A binder to this site on the ricin B lectin domain-containing protein of Marasmius oreades faces a mixed chemical problem. Strands present hydrophobic side chains beside polar backbone groups, while neighbouring loops interleave charged and nonpolar residues. Covering the nonpolar surface releases water, but any polar group buried along with it needs a new partner.

The target sequence is: MPLESGDYFILAAHTPGHIYPVARMNDAYPQPVLKYNKAVRPEIATWEVKSLSDTNTYYLYNGGKPAACMNNFVWLNETQQVWRIEPASDEGKFIILSEDRKFGWVAPDGEDAIECRDNVEPSLFEIYAADT

The starting binder, a nanobody, is: QVQLQESGGGSVQAGGSLRLSCVASGSSFRIFTMDWYRQAPGKQRELVAGINSDGNTDYGDFVKGRFTISRDNAKNTVYLQMDSLKPEDTAVYYCAALVLLSNGKIRQYWGHGTQVTVSS

Residues are numbered sequentially along each chain, without an antibody numbering scheme. Every structure and every effect on binding described here comes from computation rather than experiment. Each variant is made from the best design so far, called the template, which is kept unless the variant improves on it.

The edit Q108V replaces a CDR3 glutamine that rests against target Pro42. Compared with the template, the variant shows a predicted loss of affinity. It cannot be placed reliably on the target, so the cause is uncertain, though a short, branched side chain may fit poorly here.

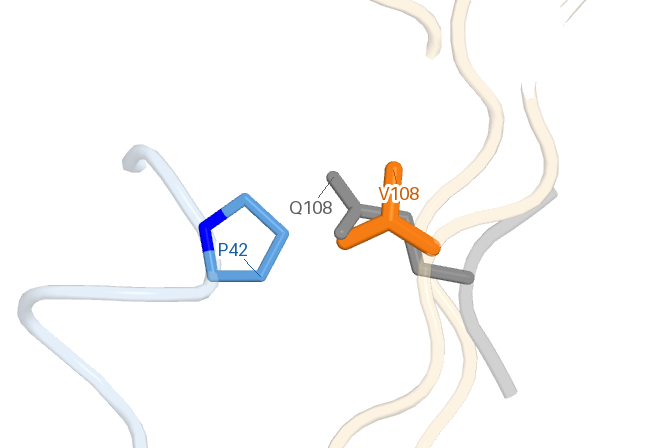
Q108V is laid onto the template's pose near target Pro42, with the old side chain gray, the new one orange and the target blue. In every panel, a dashed line is a polar contact in that particular model; only those that persist from model to model count as bonds in the text.

L98V/R107D alters CDR3, where Leu98 touches target Phe9 and Pro42 and Arg107 forms a salt bridge with target Asp131. If you make these edits, predicted binding goes down. No dependable complex emerges. Shorter hydrophobic reach or repulsion between aspartates could be responsible, and the pair does not separate them.

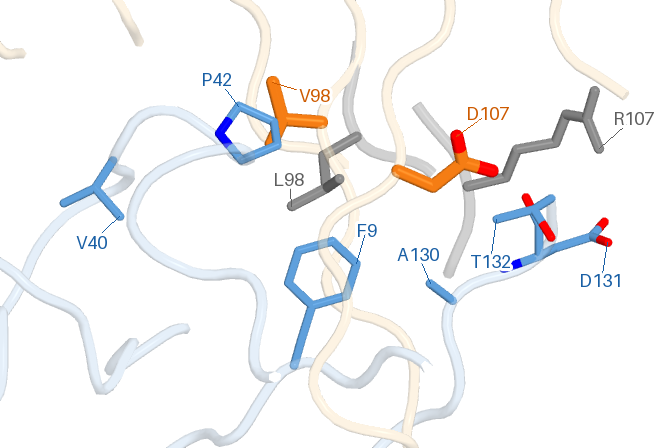
L98V/R107D is superimposed on the template's pose near target Phe9, Pro42 and Asp131.

D58K reverses the charge of a CDR2 residue lying against target Lys38. Following this edit, the nanobody is expected to bind less tightly. Its placement is uncertain, but a lysine would plausibly be repelled by target Lys38 and Arg41.

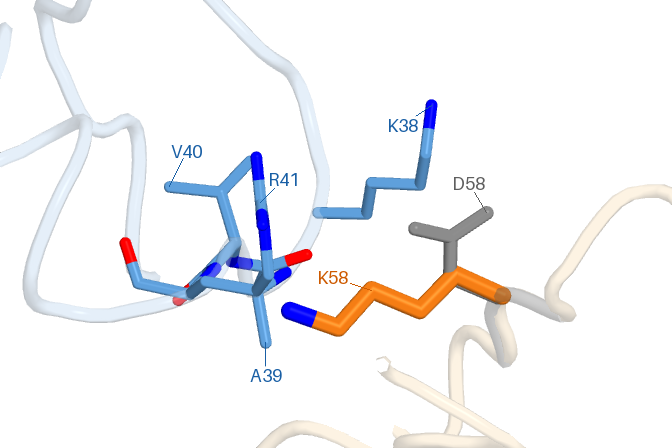
D58K is overlaid on the template's pose beside target Lys38 through Arg41.

N52H puts a ring in place of a CDR2 asparagine that only grazes target Asn37, Lys38 and Ala39. The variant is predicted to associate less readily than the template. Histidine may crowd this loop, although there is no trustworthy structure to confirm it.

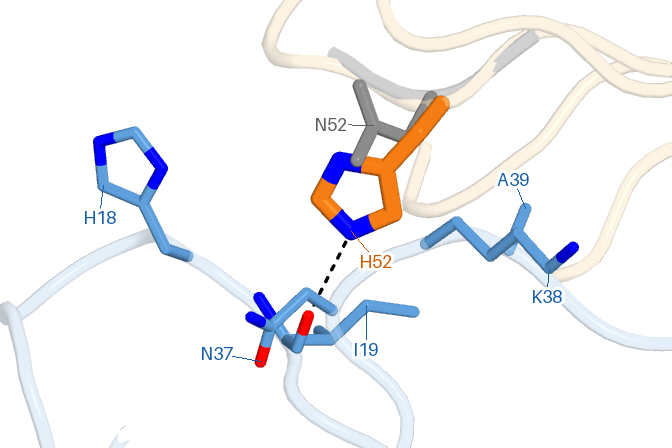
N52H is shown with target His18, Ile19 and Asn37 through Ala39.

G104N adds a side chain to a CDR3 position that scarcely reaches target Tyr128. Relative to the template, the variant shows a computed gain in affinity. Asn104 now lies against that tyrosine, and binder Ser53 gains a hydrogen bond to the backbone of target Gly17. Either contact may contribute, and this variant becomes the template.

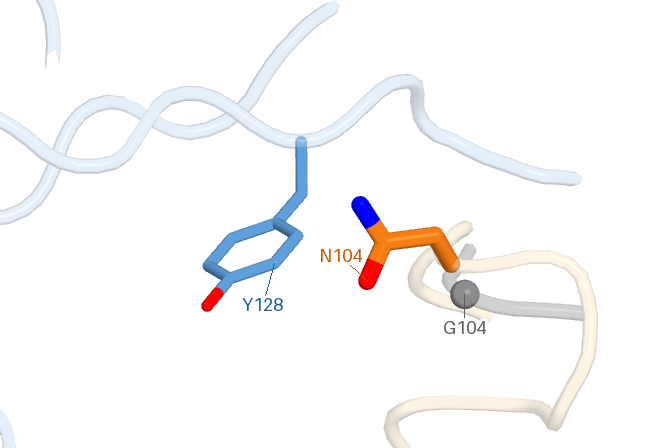
G104N is shown beside target Tyr128.

I106G removes a CDR3 side chain that nestles against target Phe9 and Tyr128, at a position whose backbone hydrogen-bonds to the backbone of target Ala129 and Asp131. With this edit, predicted binding drops sharply. No reliable arrangement is found. Glycine probably gives up hydrophobic burial and loosens the paired strand.

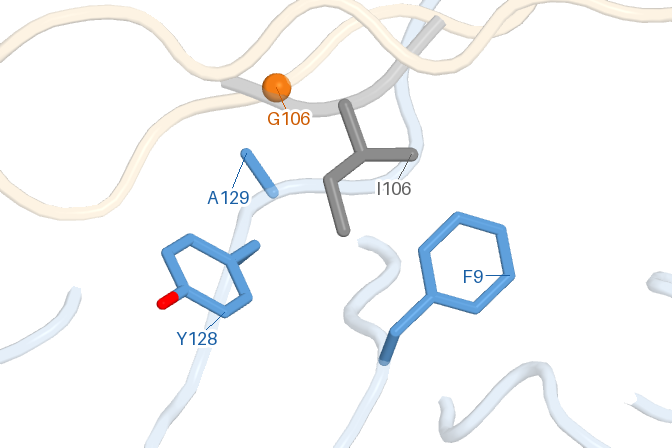
I106G is shown with target Phe9, Tyr128 and Ala129.

L98E places a carboxylate where the binder's leucine meets target Phe9 and Pro42. After this edit, the nanobody is expected to bind far less tightly. The new contacts are unresolved, but stripping water from a charge against a nonpolar surface is likely to be costly.

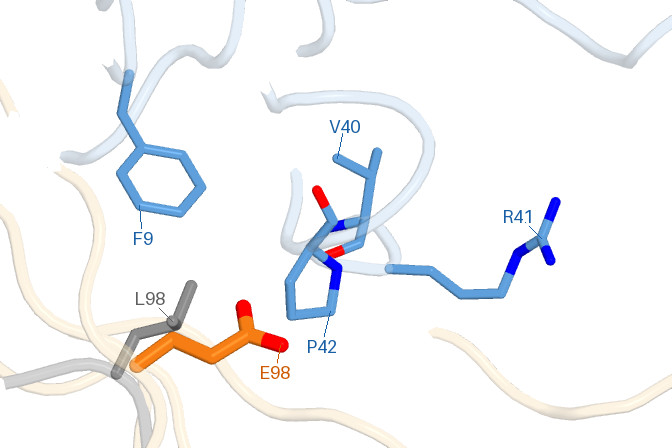
L98E is laid onto the template's pose near target Phe9, Val40 and Pro42.

N56T/L101I changes CDR2 and CDR3 together. In the template, Asn56 touches target Lys38 and hydrogen-bonds to the backbone of target Asn37, while Leu101 contacts target Asp131. The variant is predicted to associate far more readily, and both edits are carried forward. Thr56 sits against target Asn37 and Lys38, and Ile101 makes no lasting contact. Binder Asn52 now touches target Ile19 and hydrogen-bonds to the backbone of target Lys38 and Val40, although contacts made by binder Thr33, Ser53 and Asn104 lapse. Better seating of CDR2 is a plausible explanation, but neither edit can be credited alone.

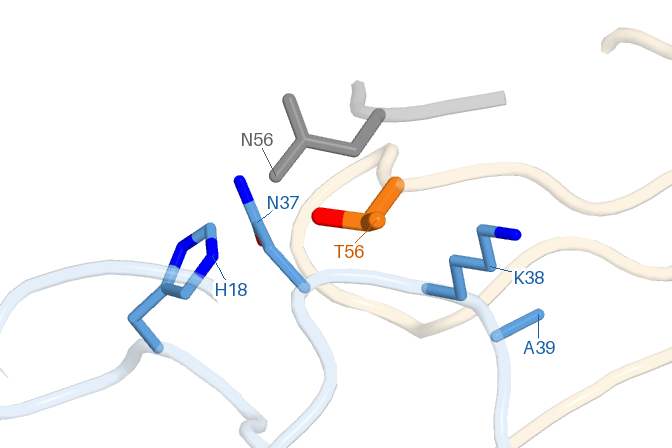
The N56T edit is shown with target His18, Asn37, Lys38 and Ala39.

I106L/Q108T changes the isoleucine beside target Phe9 and Tyr128, along with a glutamine that now pairs its backbone with target Asp131 and touches target Thr132. Against the template, this variant shows a large predicted loss of affinity. Leu106 keeps the same partners, but Thr108 only brushes the target, and binder Leu98 loses target Pro42. The end of the strand pairing may fray, through either edit or both.

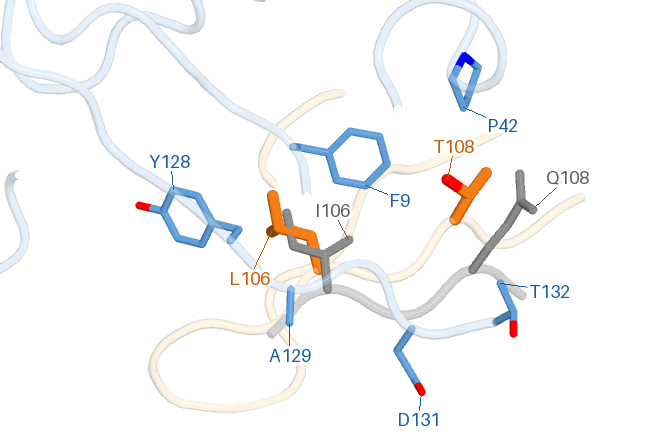
I106L/Q108T is shown with target Phe9, Pro42, Tyr128, Asp131 and Thr132.

D54S shortens a CDR2 aspartate that contacts target His18 and hydrogen-bonds to the backbone of target Ile19. If you make this edit, modelled binding falls steeply. The complex is poorly defined; serine may lack the reach or charge to hold this loop.

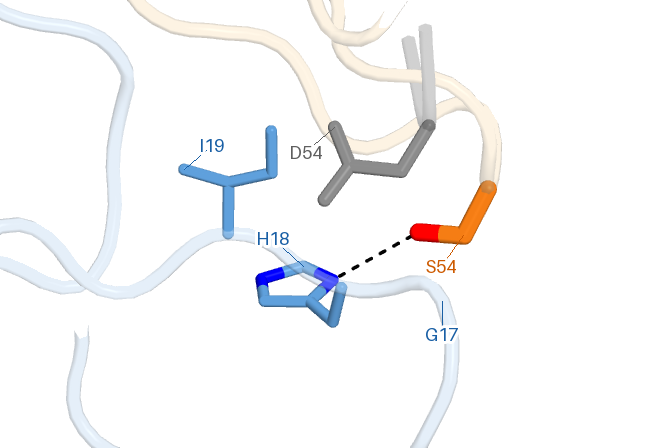
D54S is shown with target Gly17, His18 and Ile19.

I106M offers target Phe9 and Tyr128 a flexible, unbranched side chain in place of isoleucine. The edited nanobody is expected to bind much less tightly. Met106 retains the local contacts and binder Ile101 reaches target Asp131, but binder Gln108 loses its hold on target Asp131 and Thr132. Isoleucine's branch next to the backbone, absent from glycine, leucine and methionine, may help keep this strand extended.

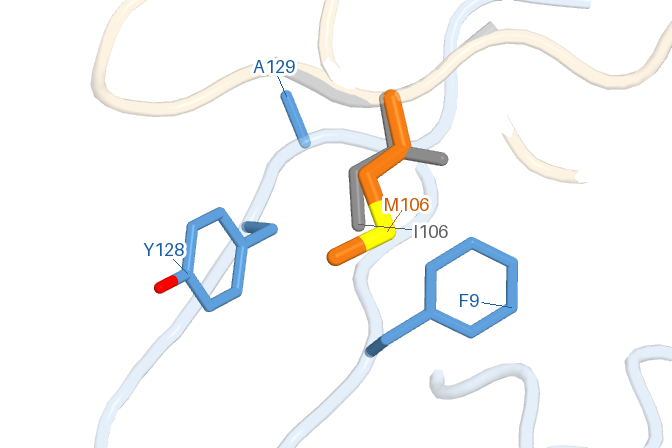
I106M is shown with target Phe9, Tyr128 and Ala129.

D54I substitutes a hydrocarbon side chain for the aspartate that meets target His18 and the Ile19 backbone. The variant is predicted to associate far less readily than the template. Ile54 still touches the histidine, but the hydrogen bond disappears, as do those from binder Asn52 to target Lys38 and Val40. Together with D54S, this suggests that the carboxylate positions the surrounding CDR2.

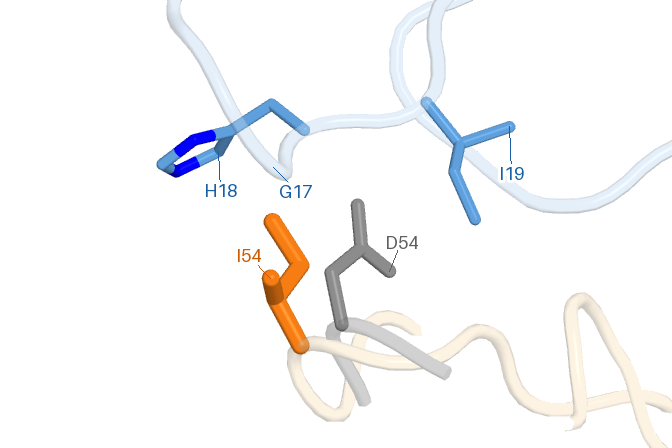
D54I is shown with target Gly17, His18 and Ile19.

D35L replaces a CDR1 aspartate in marginal contact with target Val40. Compared with the template, the variant shows a predicted gain in affinity, and the edit is kept. Leu35 rests on target Pro42, and binder Asp58 gains a hydrogen bond to target Tyr36, while binder Thr56 leaves target Asn37. Leucine probably suits this nonpolar patch better than a charge does.

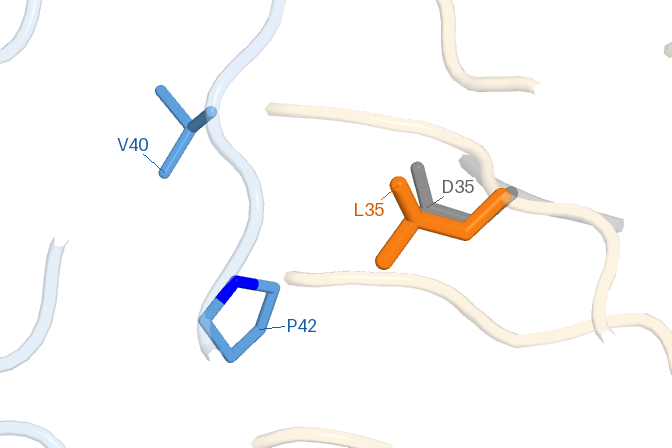
D35L is shown with target Val40 and Pro42.

F32A removes a CDR1 ring that lies against target Leu11, Ile19 and Val40. With this edit, computed binding stays about level, and the template is retained. Ala32 only skims target Ile19, so the contacts do not explain why the ring can be spared.

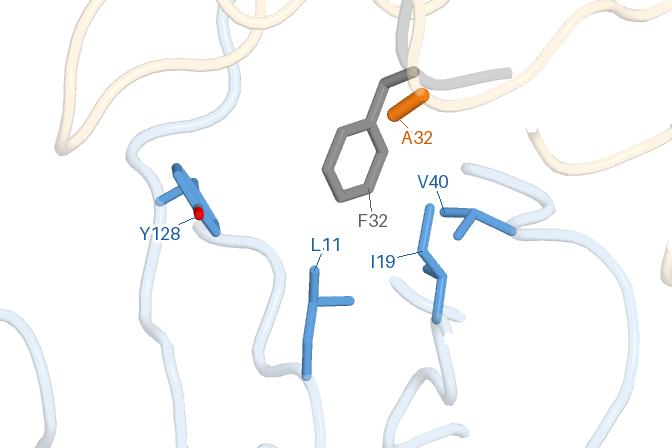
F32A is shown with target Leu11, Ile19, Val40 and Tyr128.

L98R/N103Y replaces the leucine that now touches target Phe9, Val40 and Pro42, and a CDR3 asparagine at the fringe of target Tyr128. Following these edits, the nanobody is expected to bind far less tightly. No convincing bound structure results. A charge on the nonpolar patch is the likely problem, as with L98E, although the new tyrosine may also contribute.

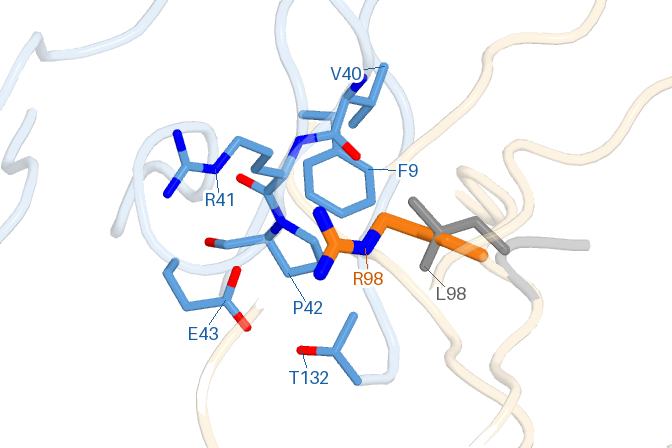
The L98R edit is overlaid on the template's pose near target Phe9, Val40, Pro42 and Glu43.

R107K exchanges one cation for another at the salt bridge to target Asp131. The variant is predicted to associate about as readily as the template, which stays unchanged. Lys107 touches the aspartate without forming the bridge, suggesting that this particular ion pair adds little.

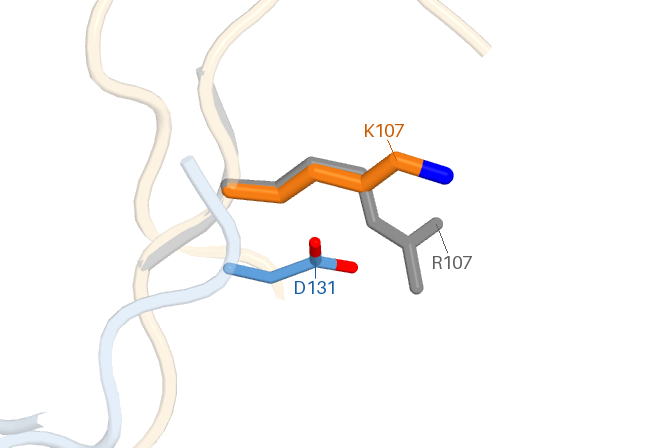
R107K is shown beside target Asp131.

D58N neutralizes an aspartate that now hydrogen-bonds to target Tyr36, touches target Lys38 and Ala39, and forms a salt bridge with target Arg41. Relative to the template, the variant shows a large computed loss of affinity. Asn58 contacts Lys38 and hydrogen-bonds to the Ala39 backbone but loses the tyrosine and arginine, and binder Phe32, Tyr37 and Asn52 also shed contacts. Taken with D58K, this points to a need for negative charge.

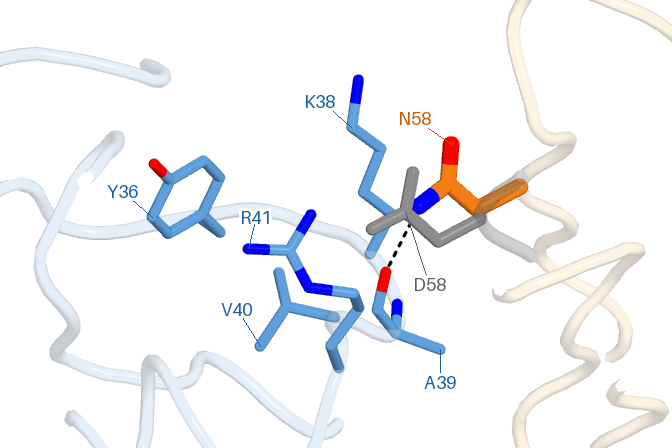
D58N is shown with target Tyr36, Lys38, Ala39 and Arg41.

The best design overall carries D35L/N56T/L101I/G104N and is predicted to bind far better than the starting nanobody, with a confidently modelled interface.

Its sequence is: QVQLQESGGGSVQAGGSLRLSCVASGSSFRIFTMLWYRQAPGKQRELVAGINSDGTTDYGDFVKGRFTISRDNAKNTVYLQMDSLKPEDTAVYYCAALVLISNNKIRQYWGHGTQVTVSS

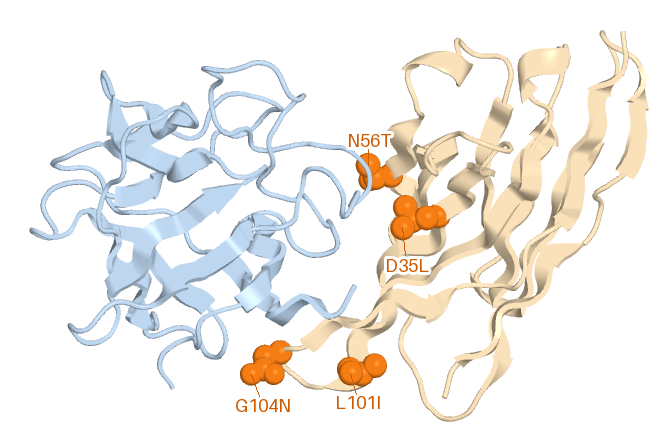
The final complex shows the target in pale blue and the binder in pale orange, with side chains that differ from the start as orange spheres.

For this target, the predictions favor a CDR3 that pairs its backbone with target Ala129 and Asp131, with Ile106 against target Phe9 and Tyr128 and Gln108 continuing the pairing. They favor leucines at binder positions 35 and 98, covering the nonpolar patch around target Pro42. In CDR2 they favor compact polar side chains: Asn52 and Asp54 to hydrogen-bond with the target's loop backbone, and Asp58 to meet target Tyr36 and Arg41. Binder Asn104 is worth keeping, as are Thr56 and Ile101 as a pair, whereas position 32 tolerates alanine and position 107 lysine.

The predictions argue against a charge at binder position 98, loss of the carboxylate at 54 or 58, histidine at 52 and valine at 108. They also discourage replacing Ile106, even with a hydrophobic residue that reaches the same partners.